The binder covered a surface of the DUF4325 domain-containing protein from Xanthomonadales where loops bearing hydrophobic and small polar side chains meet helices rich in arginine.

Target sequence: MVIDFENLGMPVFTGRDRGQKARHDLKLDSLAAGEVVQVRIPEETYAVTSSYFLGLFGPSVRELGGEGFEKQFQFSGPDFILSKIPDWIQRALRDKRDIFGRAP

Starting design, a 64-residue minibinder: SEEELEALDQEEDALAQLLIEAIMKYDETGSEEAAREIRAILPMMKKIEAMQRKERRKLEAKKQ

In silico complex, binder last:
Amino acid sequence: MVIDFENLGMPVFTGRDRGQKARHDLKLDSLAAGEVVQVRIPEETYAVTSSYFLGLFGPSVRELGGEGFEKQFQFSGPDFILSKIPDWIQRALRDKRDIFGRAP
Amino acid sequence: SEEELEALDQEEDALAQLLIEAIMKYDETGSEEAAREIRAILPMMKKIEAMQRKERRKLEAKKQ
């Protein structure tokens, strides 16, 4: 599976609601264990906010753990965005109460 | 604190919304004014990111 952020909208990715909607539209809750996902973030991307990442990927991080998430989701894109992913993973693991980010 | 981190997330999203508006104006007009708005917002977002990182480290230190 390939997630290309260019297809998700403008080159600024913000809002937990928008991240959650993107998660729903991409059907990430139905992903098979061990299925590798390529996540492509365009070089022209101005920003990806913490809220957007947590809405889109937070449930996957909590389900898989940090190491499992990194194995399943392969990120490519601008270094200034990719360098934030470890911090975002830790944020997602602390937010174990984010059940509103996905259907029960 | 978790509360402070959530406040920083809200500020980050607000700046990102202003950035979207500036980019749309730039795409429609090509104006130097819109380009300057984009260049002004990006450093503000980088500052928020640094504050978020600092706040996360405080939270991790408390777990020990």

Every structure and every verdict on binding here came from computation, with no experimental measurement behind it.

The binder's first helix ran from the target's Arg94 and Arg91, past a polar patch around Thr49 and Ser50, to Val12 and Tyr46. Its second helix returned by way of the target's Ala47, Lys84 and Asp87. Each trial was made from the best design so far, called the baseline, and compared with it.

Trial 1, L19F/L42P, was strongly disfavored by the calculation. The binder's Leu19 had rested on target Val12, and its Leu42 on target Tyr46, but the variant could not be placed reliably. Proline may have disrupted the second helix, although its effect was not separated from that of the larger phenylalanine.

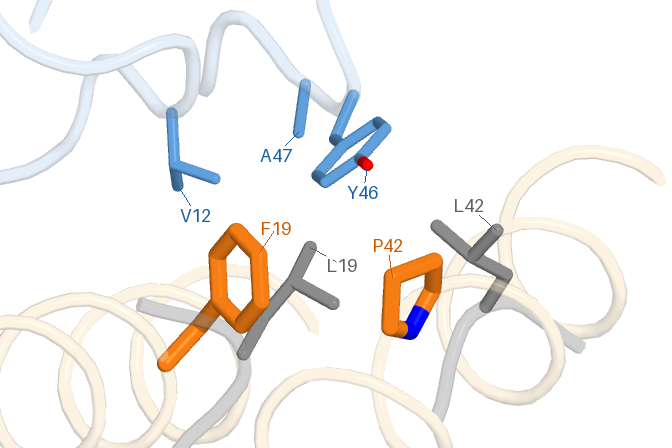
L19F/L42P near target Val12, Tyr46 and Ala47, with old side chains in gray, new ones in orange and target residues in blue. These views use one predicted model apiece and draw its polar contacts as dashes; the discussion ignores those that don't recur across predictions.

Trial 2 made D9E/Q52N, which the calculation also strongly disfavored. Binder Asp9 had formed a salt bridge with target Arg91, and binder Gln52 a hydrogen bond with target Ser50. Both edits preserved the chemistry, yet no dependable pose emerged, suggesting that side-chain length mattered at one or both positions.

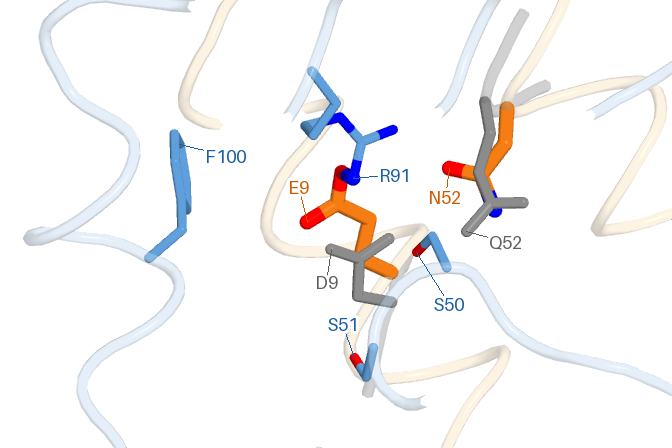
D9E/Q52N with target Ser50, Ser51 and Arg91.

In trial 3, L19E/L42V was disfavored. Neither new side chain held a steady contact, so their packing against target Val12 and Tyr46 was lost, and contacts around target Thr14 rearranged. A charged residue and a shorter one probably covered this hydrophobic patch less well than the leucines.

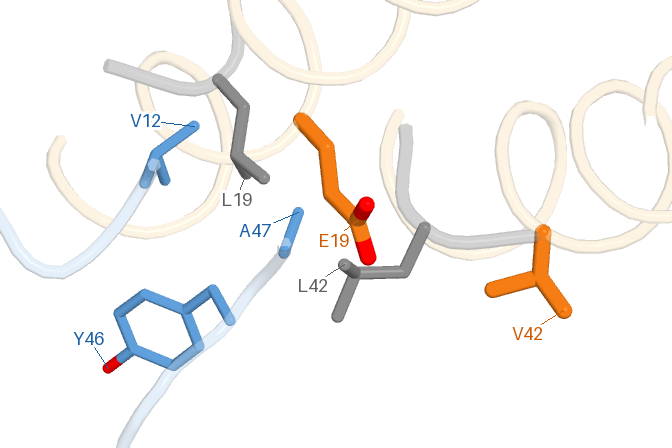
L19E/L42V beside target Val12, Tyr46 and Ala47.

The calculation heavily disfavored E12K/K63V in trial 4. Binder Glu12 had lain against target Thr49 and hydrogen-bonded to Ser50, including its backbone, while binder Lys63 had sat near the like charge of target Arg94. The variant had no trustworthy pose. Lysine cannot accept hydrogen bonds as glutamate does, making E12K the likelier cause.

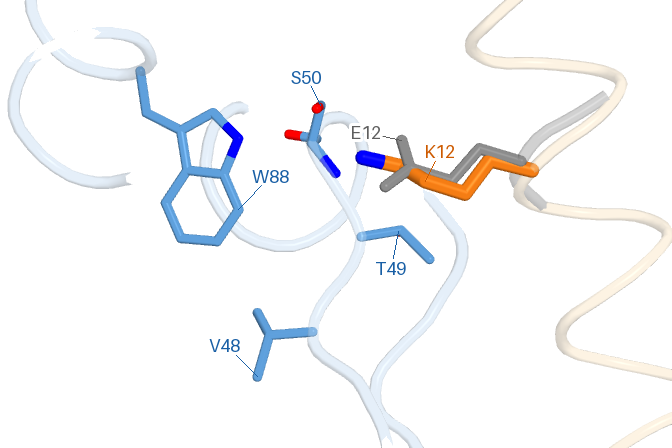
E12K laid onto the earlier design's pose, with target Val48, Thr49 and Ser50.

Trial 5, L5K/R56Y, was disfavored by a wide margin. The binder's Leu5 and Arg56 had both leaned on target Arg91, and Arg56 had paired with target Asp87. The new arrangement was too uncertain to read, but a positive charge beside Arg91 or the bulk of tyrosine could have contributed.

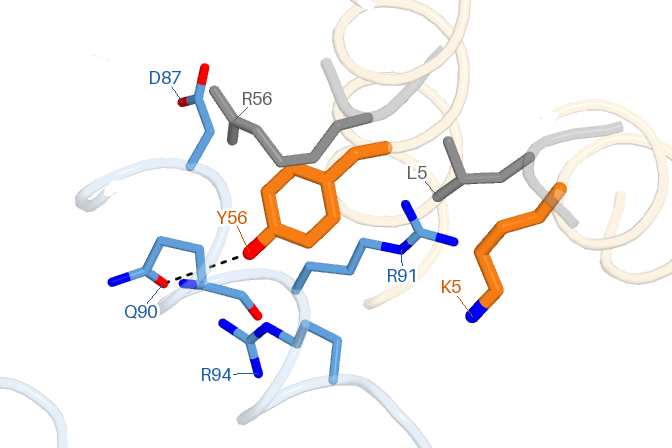
L5K/R56Y among target Asp87, Gln90, Arg91 and Arg94.

L19V/E49Q, in trial 6, was disfavored. Binder Val19 still reached target Val12. Binder Gln49 gave up the glutamate's salt bridge with target Lys84, instead touching Phe80 and hydrogen-bonding to the Tyr46 backbone. The pose shifted, and binder Glu12 paired with Lys84 while losing its bond to the target's Ser50 backbone, which may have been a poor exchange.

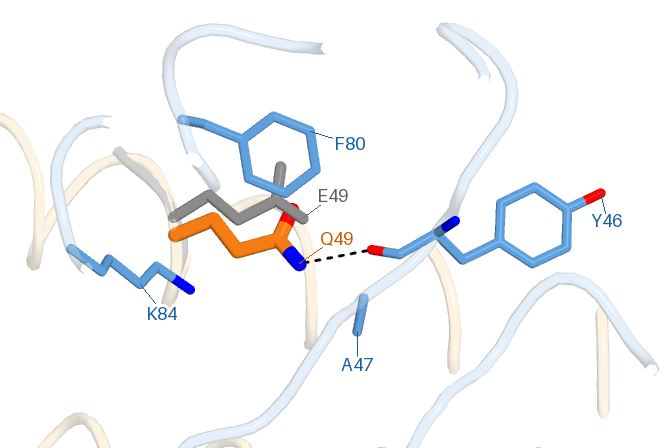
E49Q with target Tyr46, Phe80 and Lys84, the old binder laid onto the new pose.

Trial 7 introduced L5E/D13K, and the calculation strongly disfavored it. Binder Asp13 had hydrogen-bonded to the target's Thr14, Thr49, Ser51 and Gly15 backbone. No reliable complex was predicted. A long, positive lysine seemed ill suited to that nest of donors, though binder Leu5, which had packed against target Arg91, changed too.

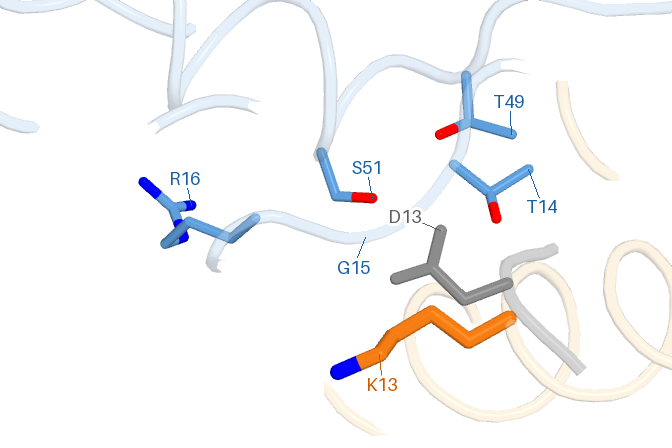
D13K amid target Thr14, Gly15, Thr49 and Ser51.

In trial 8, D9L/E49S was heavily disfavored. The edits removed the binder carboxylates that had paired with target Arg91 and Lys84, and the binder's placement became uncertain. Together with trial 2, this suggested a need for aspartate at position 9, although neither trial isolated it.

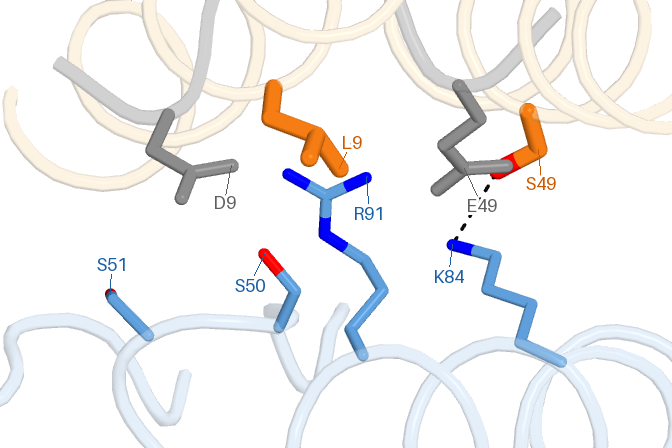
D9L/E49S near target Ser50, Lys84 and Arg91.

The calculation strongly disfavored trial 9, E12G/Q17M. Binder Glu12 and Gln17 had hydrogen-bonded to target Ser50 and Arg18, respectively, and the variant gave no credible pose. Neither replacement offered an equivalent polar group, and glycine may also have loosened the helix.

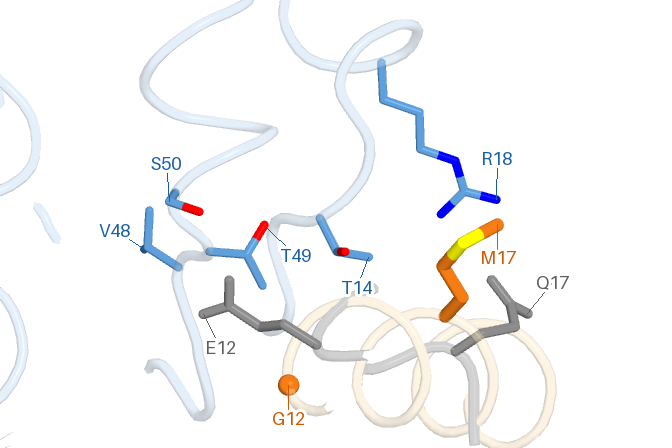
E12G/Q17M with target Arg18, Thr49 and Ser50.

Trial 10 combined L19V/R53F and was sharply disfavored. Binder Leu19 had covered target Val12, whereas binder Arg53 had only grazed target Asp87. The variant could not be positioned with confidence, though Val19 had kept its contact in trial 6. The contacts did not explain so large a drop.

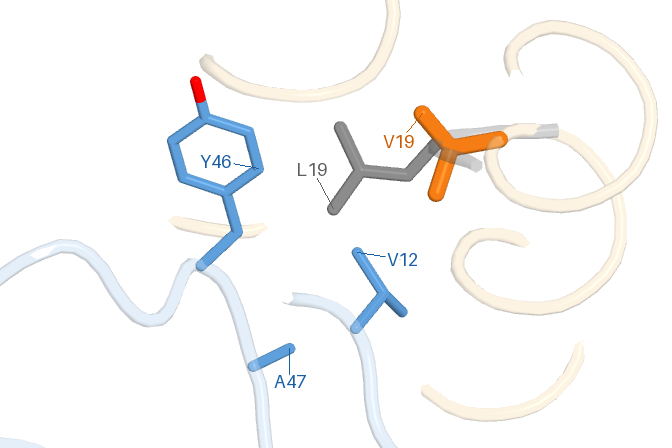
L19V beside target Val12, Tyr46 and Ala47.

E12T/Q52L was strongly disfavored in trial 11. Both original binder residues had hydrogen-bonded to target Ser50, and no dependable pose remained. Threonine was plausibly too short to stand in for glutamate, and leucine's side chain cannot hydrogen-bond.

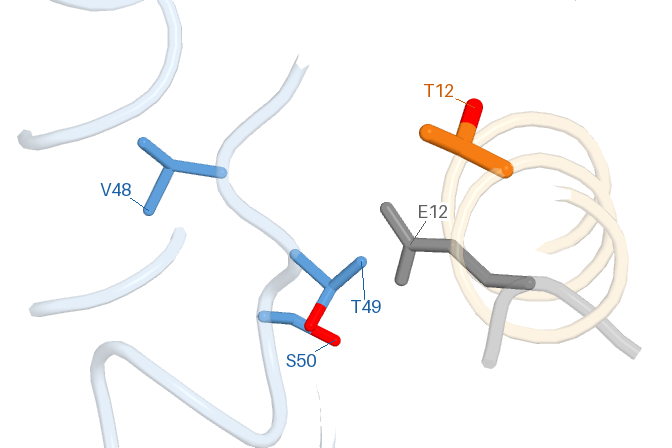
E12T next to target Val48, Thr49 and Ser50.

Trial 12, E49S/R56L, was strongly favored by the calculation and became the baseline. Binder Ser49 hydrogen-bonded to target Lys84 in place of the salt bridge. Binder Leu56 lost the charge pairing with target Asp87 but stayed packed against Asp87 and Arg91. Leucine may have helped by retaining that packing without a positive charge beside Arg91, though neither edit was tested alone. Because E49S was tolerated here, D9L became the likelier culprit in trial 8.

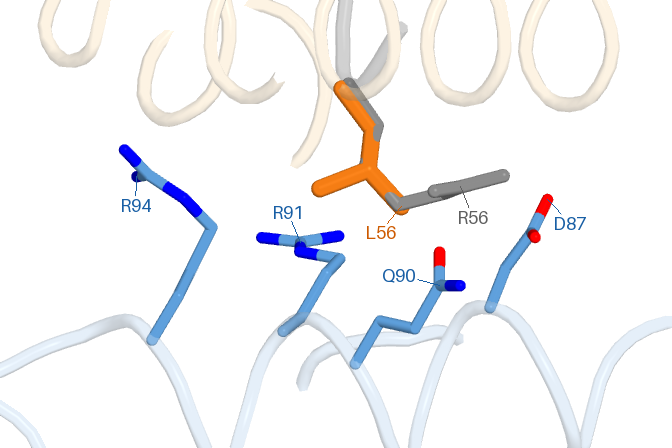
R56L among target Asp87, Gln90, Arg91 and Arg94.

In trial 13 the calculation favored E6D/K63D, and both edits were carried forward. Binder Glu6 had paired with target Arg97 in the baseline, while the shorter Asp6 made no lasting contact. At binder position 63, aspartate turned a like-charge encounter with target Arg94 into a salt bridge, which probably outweighed that loss.

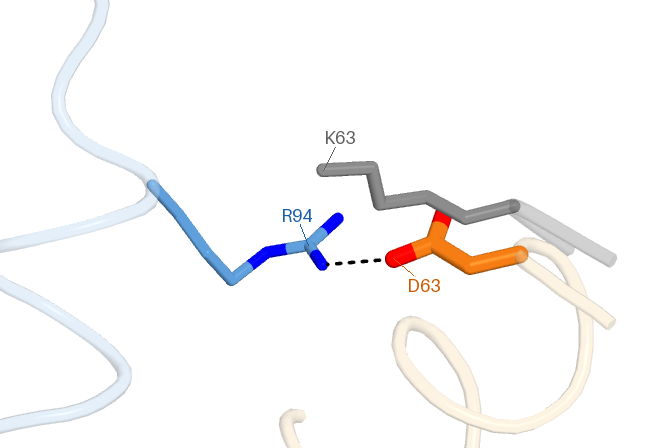
K63D beside target Arg94.

Trial 14, M45V/L59R, was strongly disfavored against this baseline. Binder Val45 only brushed target Ala47, where methionine had packed, and binder Arg59 put a positive charge next to target Arg94, where leucine had rested. Contacts with target Gln90 appeared, but binder Glu2 and Leu5 lost their hold on Arg94 and Arg91. Repulsion and poorer packing could both have contributed.

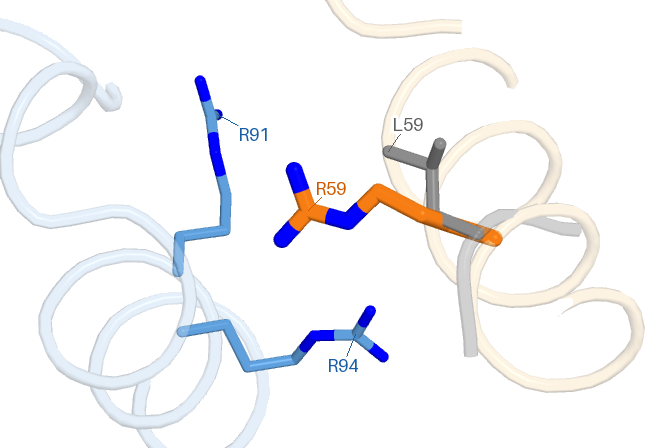
L59R near target Arg91 and Arg94.

E2D/K62A, in trial 15, was neither favored nor disfavored, so the baseline stood. Binder Asp2 kept the salt bridge that glutamate had made with target Arg94, and position 62 had no steady contact before or after. Charge seemed to matter more than length at position 2.

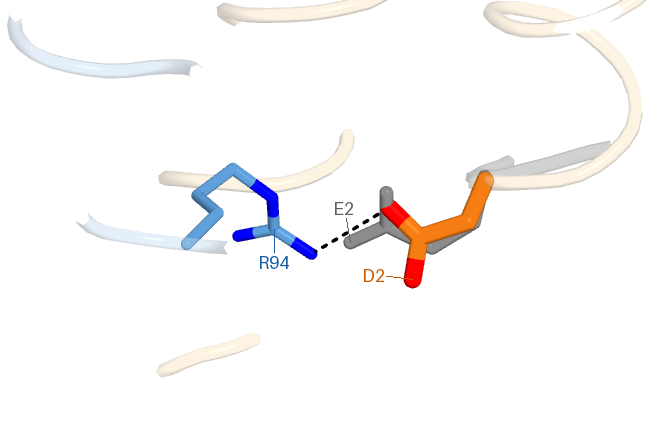
E2D with target Arg94.

Trial 16 made E12P/A16G, which the calculation heavily disfavored. Binder Glu12 had engaged target Thr49 and Ser50, and binder Ala16 had sat against target Thr14. The variant had no reliable placement. Besides removing those side chains, proline and glycine probably destabilized the first helix.

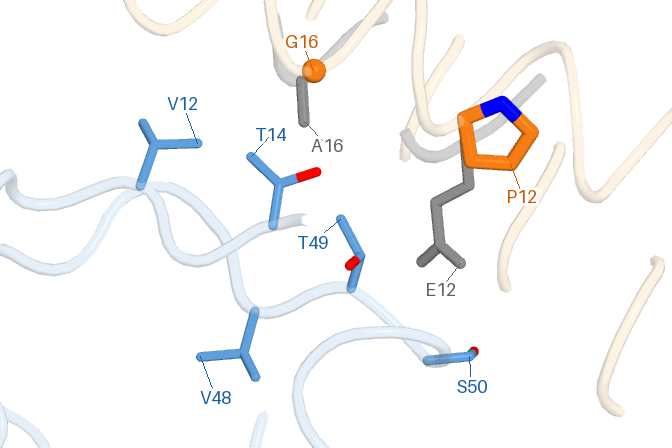
E12P/A16G laid onto the earlier design's pose, with target Thr14, Thr49 and Ser50.

The best design overall came from trial 13 and carried E6D/E49S/R56L/K63D. The calculation strongly favored it over the start, and its interface was predicted with confidence. In that model the binder's unedited Arg53 and Arg57 formed salt bridges with target Asp87, and Arg53 also hydrogen-bonded to the target's Ser83 backbone.

Final sequence: SEEELDALDQEEDALAQLLIEAIMKYDETGSEEAAREIRAILPMMKKISAMQRKELRKLEAKDQ

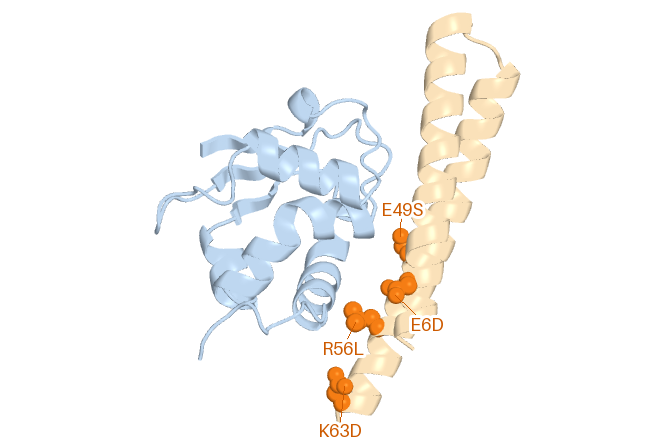
The whole final complex, with the target in pale blue, the binder in pale orange and side chains that differ from the start as orange spheres.

Taken together, the predictions favored a binder that kept Glu12, Asp13 and Gln52 as hydrogen-bond partners for the target's polar patch around Thr14, Thr49, Ser50 and Ser51. They favored hydrophobic cover for target Val12, Tyr46 and Ala47, supplied by binder Leu19, Leu42, Met45 and the neighboring isoleucines. Around target Arg91 and Arg94, the preferred pattern was acidic side chains at binder positions 2, 9 and 63, with leucines at 5, 56 and 59. Serine sufficed at 49 when paired with Leu56.

Because every edit came in a pair, these preferences remained inferences. On that evidence, the changes to avoid were new positive charges facing the target's arginines or polar patch, shorter side chains over its hydrophobic patch, and proline or glycine within the binder's helices.